The target is the molybdopterin synthase sulfur carrier subunit from Alphaproteobacteria.

Target sequence: MKLVYFASVREAIGLSSEEFDVPQDACTVGDLVVRISARSEDHARALHDLPRLRFALDQNMATADTPLLGAQELAIFPPVTGG

Starting minibinder sequence: MRELIRELRRVLRGYIEEYERTGDVEFMAVFNRFVEYKNRLLAQRPGSLEEIADRLLDVRDDFFDVIEEKIKGDEDLMQDARFIRRMLRKNLRQ

Co-folded model of the target and the binder:
Amino acid sequence: MKLVYFASVREAIGLSSEEFDVPQDACTVGDLVVRISARSEDHARALHDLPRLRFALDQNMATADTPLLGAQELAIFPPVTGG
Amino acid sequence: MRELIRELRRVLRGYIEEYERTGDVEFMAVFNRFVEYKNRLLAQRPGSLEEIADRLLDVRDDFFDVIEEKIKGDEDLMQDARFIRRMLRKNLRQ
Repeated sequence: MKLVYFASVREAIGLSSEEFDVPQDACTVGDLVVRISARSEDHARALHDLPRLRFALDQNMATADTPLLGAQELAIFPPVTGG
Repeated sequence: MRELIRELRRVLRGYIEEYERTGDVEFMAVFNRFVEYKNRLLAQRPGSLEEIADRLLDVRDDFFDVIEEKIKGDEDLMQDARFIRRMLRKNLRQ
């Protein structure tokens, strides 16, 4: 799956995008984000406050509860009014 | 419909002015404004999604044609703008 990072999330992680192998036991966006956050200290710091993040899954707005269902792209944005 | 579209265009001019003042645009906030106005327009005219989407996509193009020219040379802002512009094409028709 392609991960795309925006604004302060991109700045904190240091990448605009990366490929990530989706674990078979990750069912939702939130499950996946937990696994992404374990990739480095920068990922953990950028992604730790899951409820405040915004997501788009295959260019559709999503929440942490949204099923992955074979999606090809997850975009991660910081909170709109400060991050 | 005309009143809400006029209001949205005024809101979007505010983002251009903010860019001119600060050098930045929160493109996710722009996306949220389009969704807000889509929902308000649908509340006025239930069942008119195709007409509303067509009108909002015209507003999208007017705004992004202007802001992309202003942010030309800023790779991060251009990436964000192009992503949100593309995401609106899909989301406004749903």

All structures and binding outcomes here are computed predictions, and none has been measured.

## Trial 1

Q: Binder Asn32, on helix 2, only grazes target Val80. What is the predicted binding consequence of N32D?

A: Predicted binding is enhanced. Asp32 forms a salt bridge with target Arg54, and binder Met28 now also rests against that arginine. The gain probably comes from placing a negative charge beside a positive one without adding bulk. N32D enters the working design.

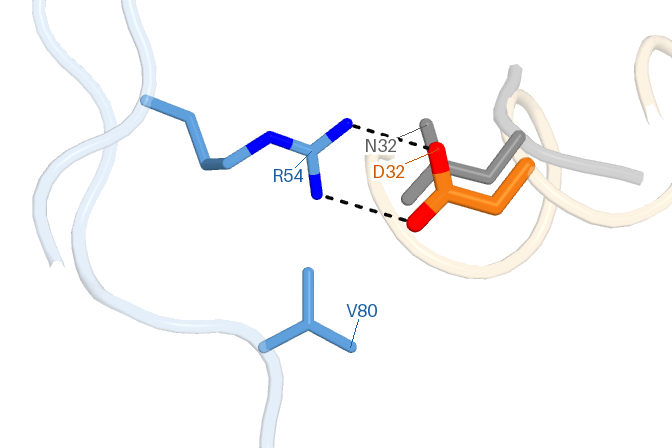
N32D with target Arg54 and Val80, showing the old side chain in gray, the new one in orange and target residues in blue. Throughout, dashed lines are the polar contacts of just the one model drawn; the discussion ignores those that don't recur across predictions.

## Trial 2

Q: Binder Lys90, on helix 4, hydrogen-bonds to the backbone of target Asp58. Would K90R loosen the binder's grip?

A: No, the modelled grip stays about the same. Arg90 gives up the hydrogen bond and lies against target Gln59, apparently an even trade. The working design keeps Lys90.

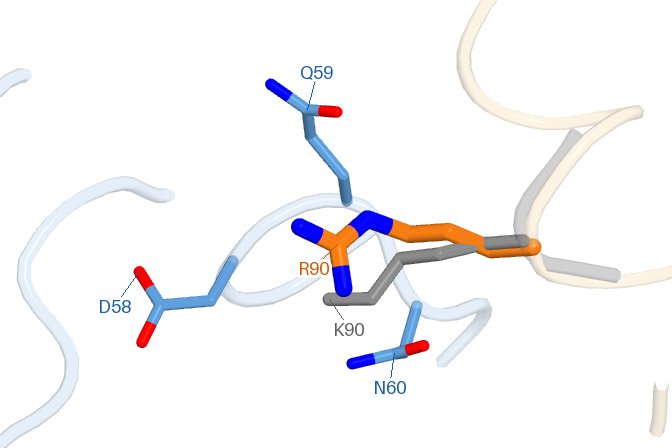
K90R with target Asp58, Gln59 and Asn60.

## Trial 3

Q: Binder Phe83, on helix 4, sits against target Phe6, Gln59, Ala75 and Phe77, while binder Gln44 and Arg93 make no lasting target contact. How does predicted affinity respond to Q44E, F83Y and R93H?

A: Predicted affinity holds steady. Tyr83 keeps the ring's contacts and adds a hydrogen bond to target Glu73, and the other two positions remain unengaged. The new bond may only repay the cost of taking polar groups out of water. None of the substitutions is kept.

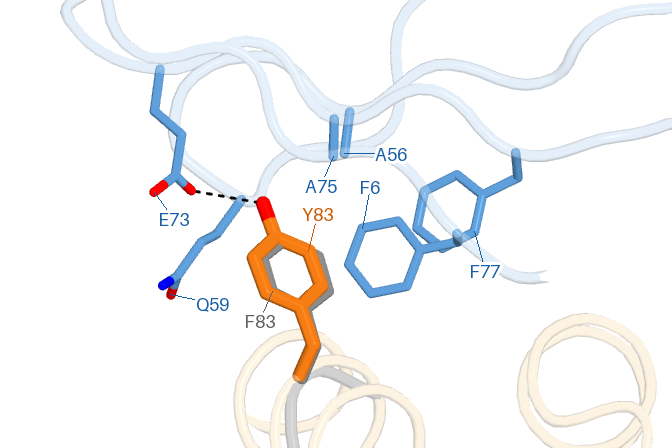
F83Y with target Phe6, Gln59, Glu73, Ala75 and Phe77.

## Trial 4

Q: On binder helix 4, Gln79 skims the target around Tyr5, Asp80 touches target Phe6 and forms a salt bridge with Arg10, and Met87 lies against target Gln59 and Met61. Should Q79L, D80M and M87L together be considered a gain-of-binding variant?

A: No, it loses much of its predicted binding and is discarded. The binder cannot be placed reliably, so its new contacts are unknown. Removing the charge at position 80 is one plausible cause, though no substitution is tested alone.

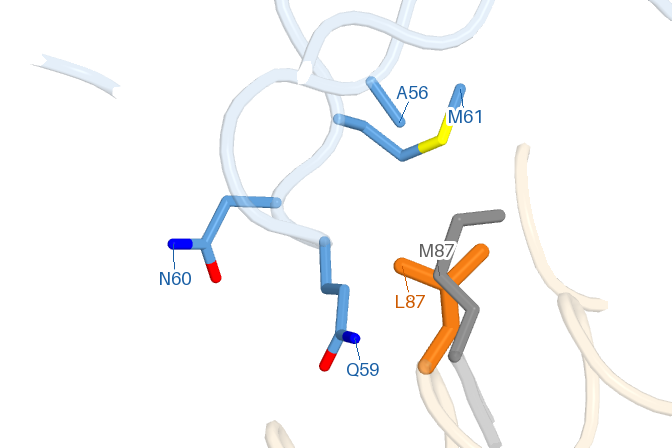
M87L with target Ala56, Gln59, Asn60 and Met61.

## Trial 5

Q: Binder Glu26, in a loop, hydrogen-bonds to the side chain and backbone of target Thr81. Binder Gln79 makes only glancing contacts, and Lys90 bonds to the backbone of target Asp58. Summarise the predicted binding consequence of E26N, Q79Y and K90T.

A: Predicted binding is reduced. Tyr79 settles against target Val4 and Phe6, but Asn26 only brushes target Val80, Thr90 hardly reaches target Asn60, and binder Met28 leaves target Arg54. The hydrogen bonds lost with the shorter side chains probably outweigh the new packing. The working design stands.

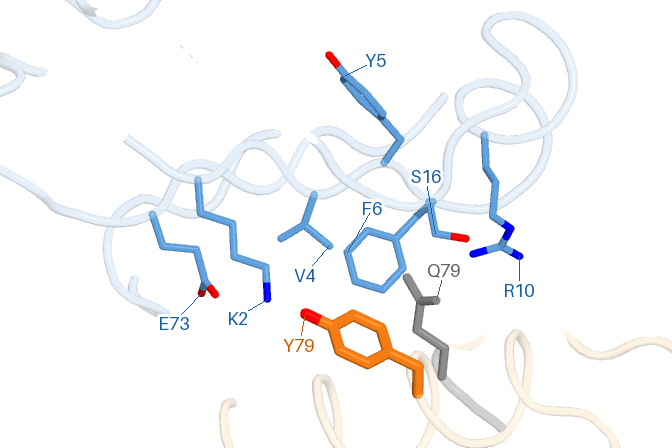
Q79Y with target Val4, Tyr5, Phe6, Arg10 and Ser16.

## Trial 6

Q: Binder Glu26 holds target Thr81, while binder Phe31, on helix 2, and Met87 both touch target Met61. Would E26W, F31M and M87W cost the binder its grip?

A: Yes, the predicted grip loosens greatly, and the variant is dropped. No dependable arrangement emerges. The tryptophans may be too bulky for these sites, and losing the ring at position 31 could also matter.

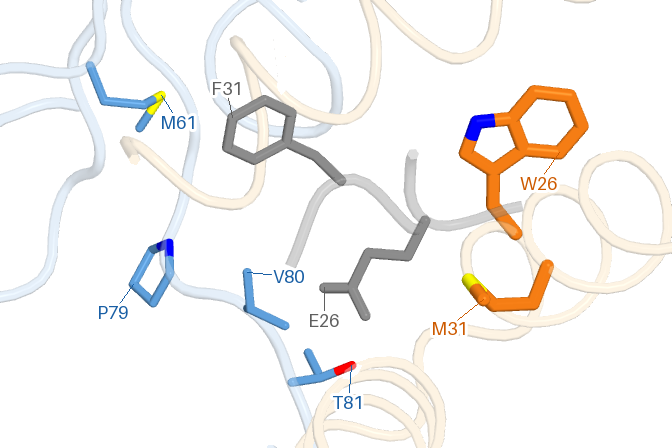
E26W and F31M, overlaid on the working design's pose, with target Met61, Pro79, Val80 and Thr81.

## Trial 7

Q: Binder Leu41, on helix 2, has no persistent contact with the target. Describe the change in predicted affinity from L41M.

A: Predicted affinity falls sharply, and the binder's position becomes uncertain. Interface contacts do not explain this, although the leucine may support the binder's own fold. Leu41 stays.

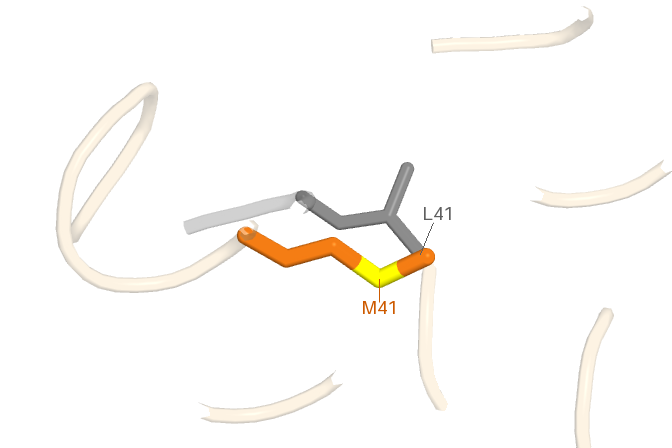
L41M, with no target residue near enough to draw.

## Trial 8

Q: Binder Ala29, on helix 2, grazes target Val80, Asp80 pairs with target Arg10, and Phe83 meets the patch around target Phe6 and Phe77. Do A29V, D80E and F83K make a gain-of-binding variant?

A: No, the predicted loss is large, and none is kept. The complex is too uncertain to read contacts from. A charged lysine would be expected to suit that hydrophobic patch poorly, but the other substitutions may contribute.

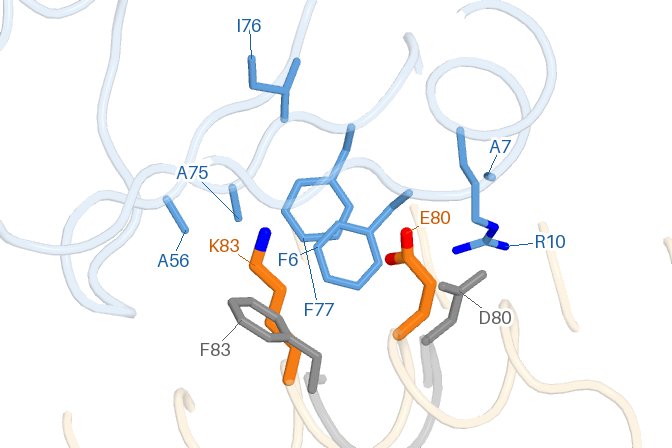
F83K and D80E, overlaid on the working design's pose, with target Phe6, Arg10, Ala75 and Phe77.

## Trial 9

Q: Along binder helix 4, Asp80 pairs with target Arg10, Ile84 leans on target Phe77, and Arg86 lightly touches target Gln59. What is the predicted binding consequence of D80E, I84V and R86L?

A: Predicted binding is greatly reduced, with no trustworthy placement of the binder. Glutamate keeps the charge but lengthens the side chain, valine offers less packing surface, and leucine removes a charge. Any of these could matter, and all are left out.

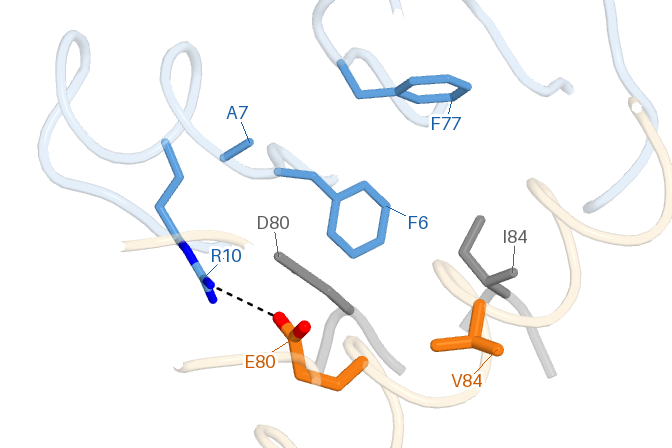
D80E and I84V with target Phe6, Ala7, Arg10 and Phe77.

## Trial 10

Q: Binder Asp32 forms a salt bridge with target Arg54, and binder Asp76 and Asp80, on helix 4, each form one with target Arg10. Would D32T, D76L and D80T loosen the grip?

A: Yes, the modelled grip is far looser. Leu76 still touches target Arg10 and Thr80 still touches target Phe6, but Thr32 disengages, and binder Glu26 loses its packing with target Thr81. Stripping both arginines of these acidic partners is the likely cause, though the cost of each substitution is unresolved. The working design is unchanged.

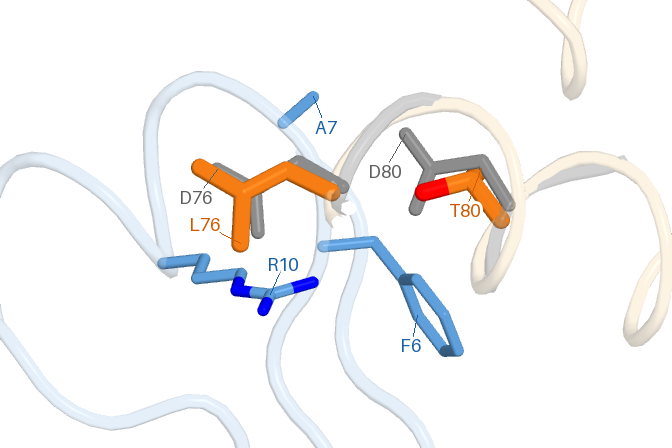
D80T and D76L with target Phe6, Ala7 and Arg10.

## Trial 11

Q: Binder Ile84 rests against target Phe77. What happens to predicted affinity with I84L?

A: Predicted affinity holds steady. Leu84 keeps that contact, and binder Phe83 picks up one with target Glu73. The site seems to accept either of these equally sized hydrophobic side chains. The substitution is not adopted in this trial.

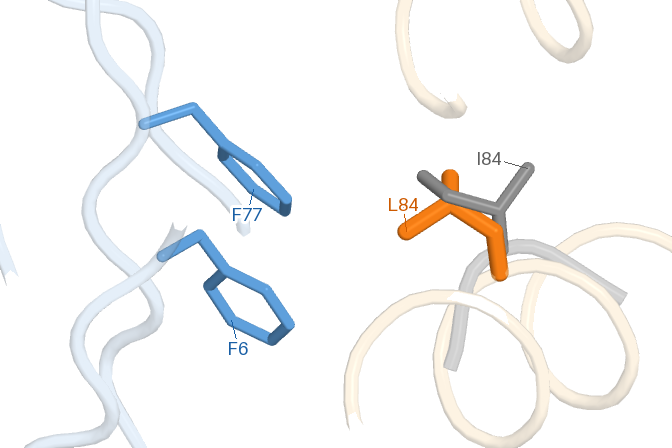
I84L with target Phe6 and Phe77.

## Trial 12

Q: Binder Met28, on helix 2, nestles among target Arg54, Met61, Phe77 and Val80. Should M28S be considered a gain-of-binding variant?

A: No, it is predicted to lose binding. Ser28 reaches only target Phe77, and binder Glu26 loses its hydrogen bonds and packing with target Thr81. The long, nonpolar methionine probably both fills this site and helps position the neighbouring loop. Met28 stays.

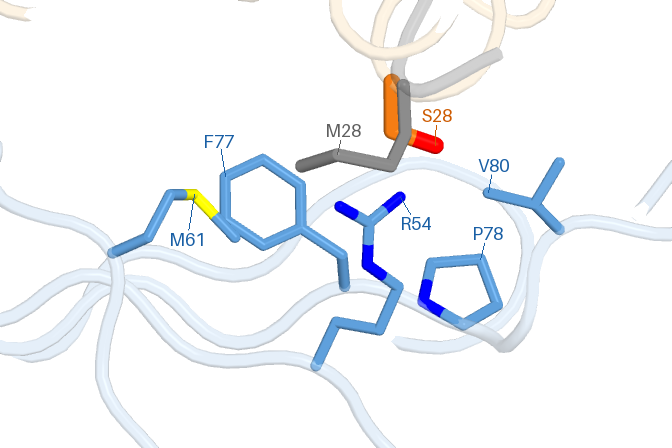
M28S with target Arg54, Met61, Phe77 and Val80.

## Trial 13

Q: Binder Met28 and Ile84 share target Phe77 as a partner, and binder Ala29 just reaches target Val80. Summarise the predicted binding consequence of M28W, A29V and I84Y.

A: Predicted binding is much reduced, and no reliable complex results. Each substitution adds bulk, so crowding around target Phe77 and Val80 is a reasonable guess. None is carried forward.

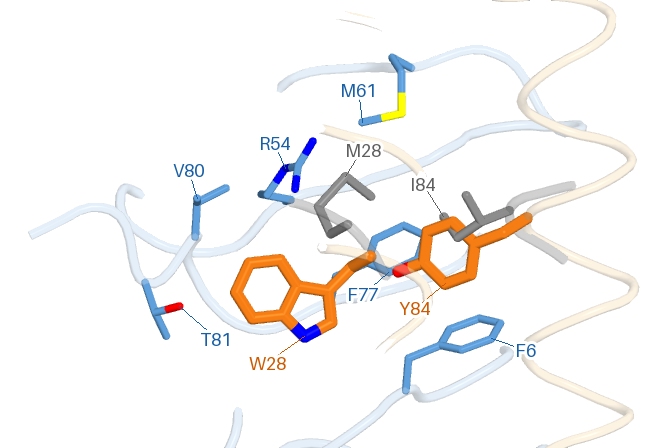
M28W and I84Y, overlaid on the working design's pose, with target Phe6, Arg54, Met61, Phe77 and Val80.

## Trial 14

Q: Binder Glu26, Asp80 and Lys90 make polar links to target Thr81, Arg10 and Asp58, respectively. Would the binder lose grip with E26A, D80F and K90L?

A: Yes, its predicted grip loosens severely, leaving its placement in doubt. None of these nonpolar side chains can reproduce the old hydrogen bonds or salt bridge, which may explain their combined cost. The variant is set aside.

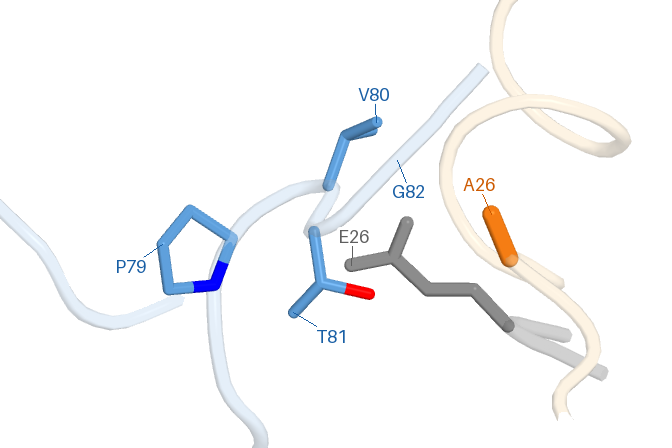
E26A with target Pro79, Val80, Thr81 and Gly82.

## Trial 15

Q: Binder Asp76 forms a salt bridge with target Arg10, Gln79 skims target Val4, Tyr5, Phe6, Arg10 and Ser16, and Ile84 touches target Phe77. Describe the change in predicted affinity from D76L, Q79R and I84L.

A: Predicted affinity rises. Arg79 hydrogen-bonds to the backbones of target Tyr5 and Ser16, Leu76 lies against target Arg10, and Leu84 touches both target Phe6 and Phe77. Binder Phe83 exchanges contact with target Gln59 for Glu73. The backbone bonds and added packing plausibly outweigh the lost salt bridge and the like charge now near target Arg10. I84L alone is neutral in trial 11, but no single substitution can be credited here. All three enter the working design.

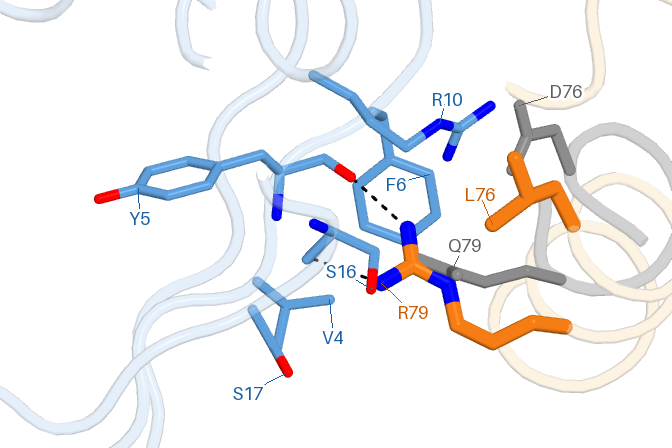
Q79R and D76L with target Tyr5, Phe6, Arg10 and Ser16.

## Trial 16

Q: Binder Asp32 pairs with target Arg54, Asn91 on helix 4 hydrogen-bonds to the backbone of target Gln59, and the terminal Gln94 grazes target Asn60. Do D32E, N91W and Q94Y make a gain-of-binding variant?

A: No, predicted binding drops steeply. Glu32 keeps the salt bridge and touches target Val80, Trp91 trades the hydrogen bond for contact with target Met61, and Tyr94 finds no stable partner. Binder Phe83 regains target Gln59, while binder Glu26 loses packing with target Thr81. The lost backbone bond and extra bulk may be responsible, but the effects cannot be separated. None is kept.

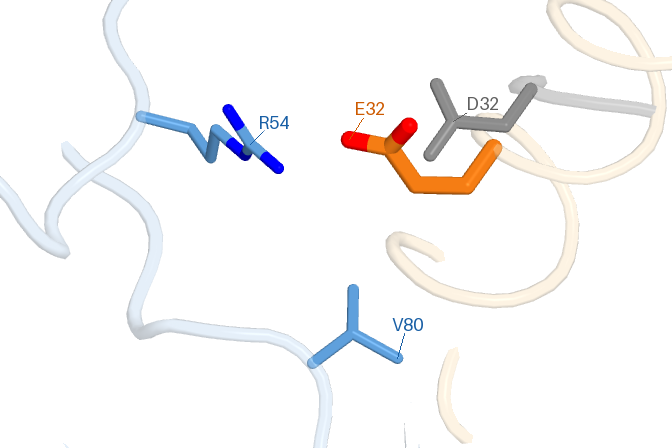
D32E with target Arg54 and Val80.

## What the predictions favor

The best design carries N32D, D76L, Q79R and I84L. It is predicted to bind far better than the starting design, with a confidently modelled interface.

Final sequence: MRELIRELRRVLRGYIEEYERTGDVEFMAVFDRFVEYKNRLLAQRPGSLEEIADRLLDVRDDFFDVIEEKIKGDELLMRDARFLRRMLRKNLRQ

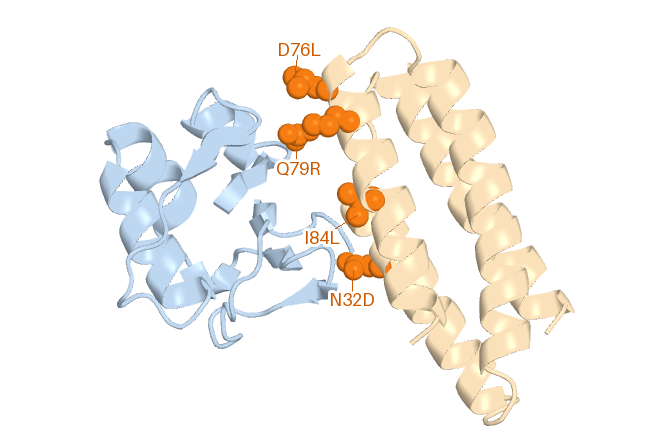
The final complex, with the target in pale blue, the binder in pale orange and the side chains that differ from the start as orange spheres.

The predictions favor a hydrophobic centre in which binder Met28, Phe31, Phe83, Leu84 and Met87 cover target Phe6, Met61 and Phe77. Position 28 does better with a long nonpolar side chain than with serine. Position 83 accepts phenylalanine or tyrosine, and position 84 accepts isoleucine or leucine.

Around that centre, they favor acids at binder positions 32 and 80 facing target Arg54 and Arg10, and glutamate at 26 reaching target Thr81. Binder Arg79, Lys90 and Asn91 supply hydrogen bonds to the target's backbone, and position 76 can be leucine, at least alongside Arg79 and Leu84. Among these polar residues, only Asp32 has its benefit isolated by a single substitution.

The predictions argue against shrinking Met28 to serine or changing Leu41 to methionine, even though the latter lies outside the interface. On the less direct evidence of combined substitutions, they also argue against replacing Asp80, putting a charge at position 83, crowding the centre with larger aromatic rings, and trading several hydrogen bonds or salt bridges at the rim for nonpolar side chains.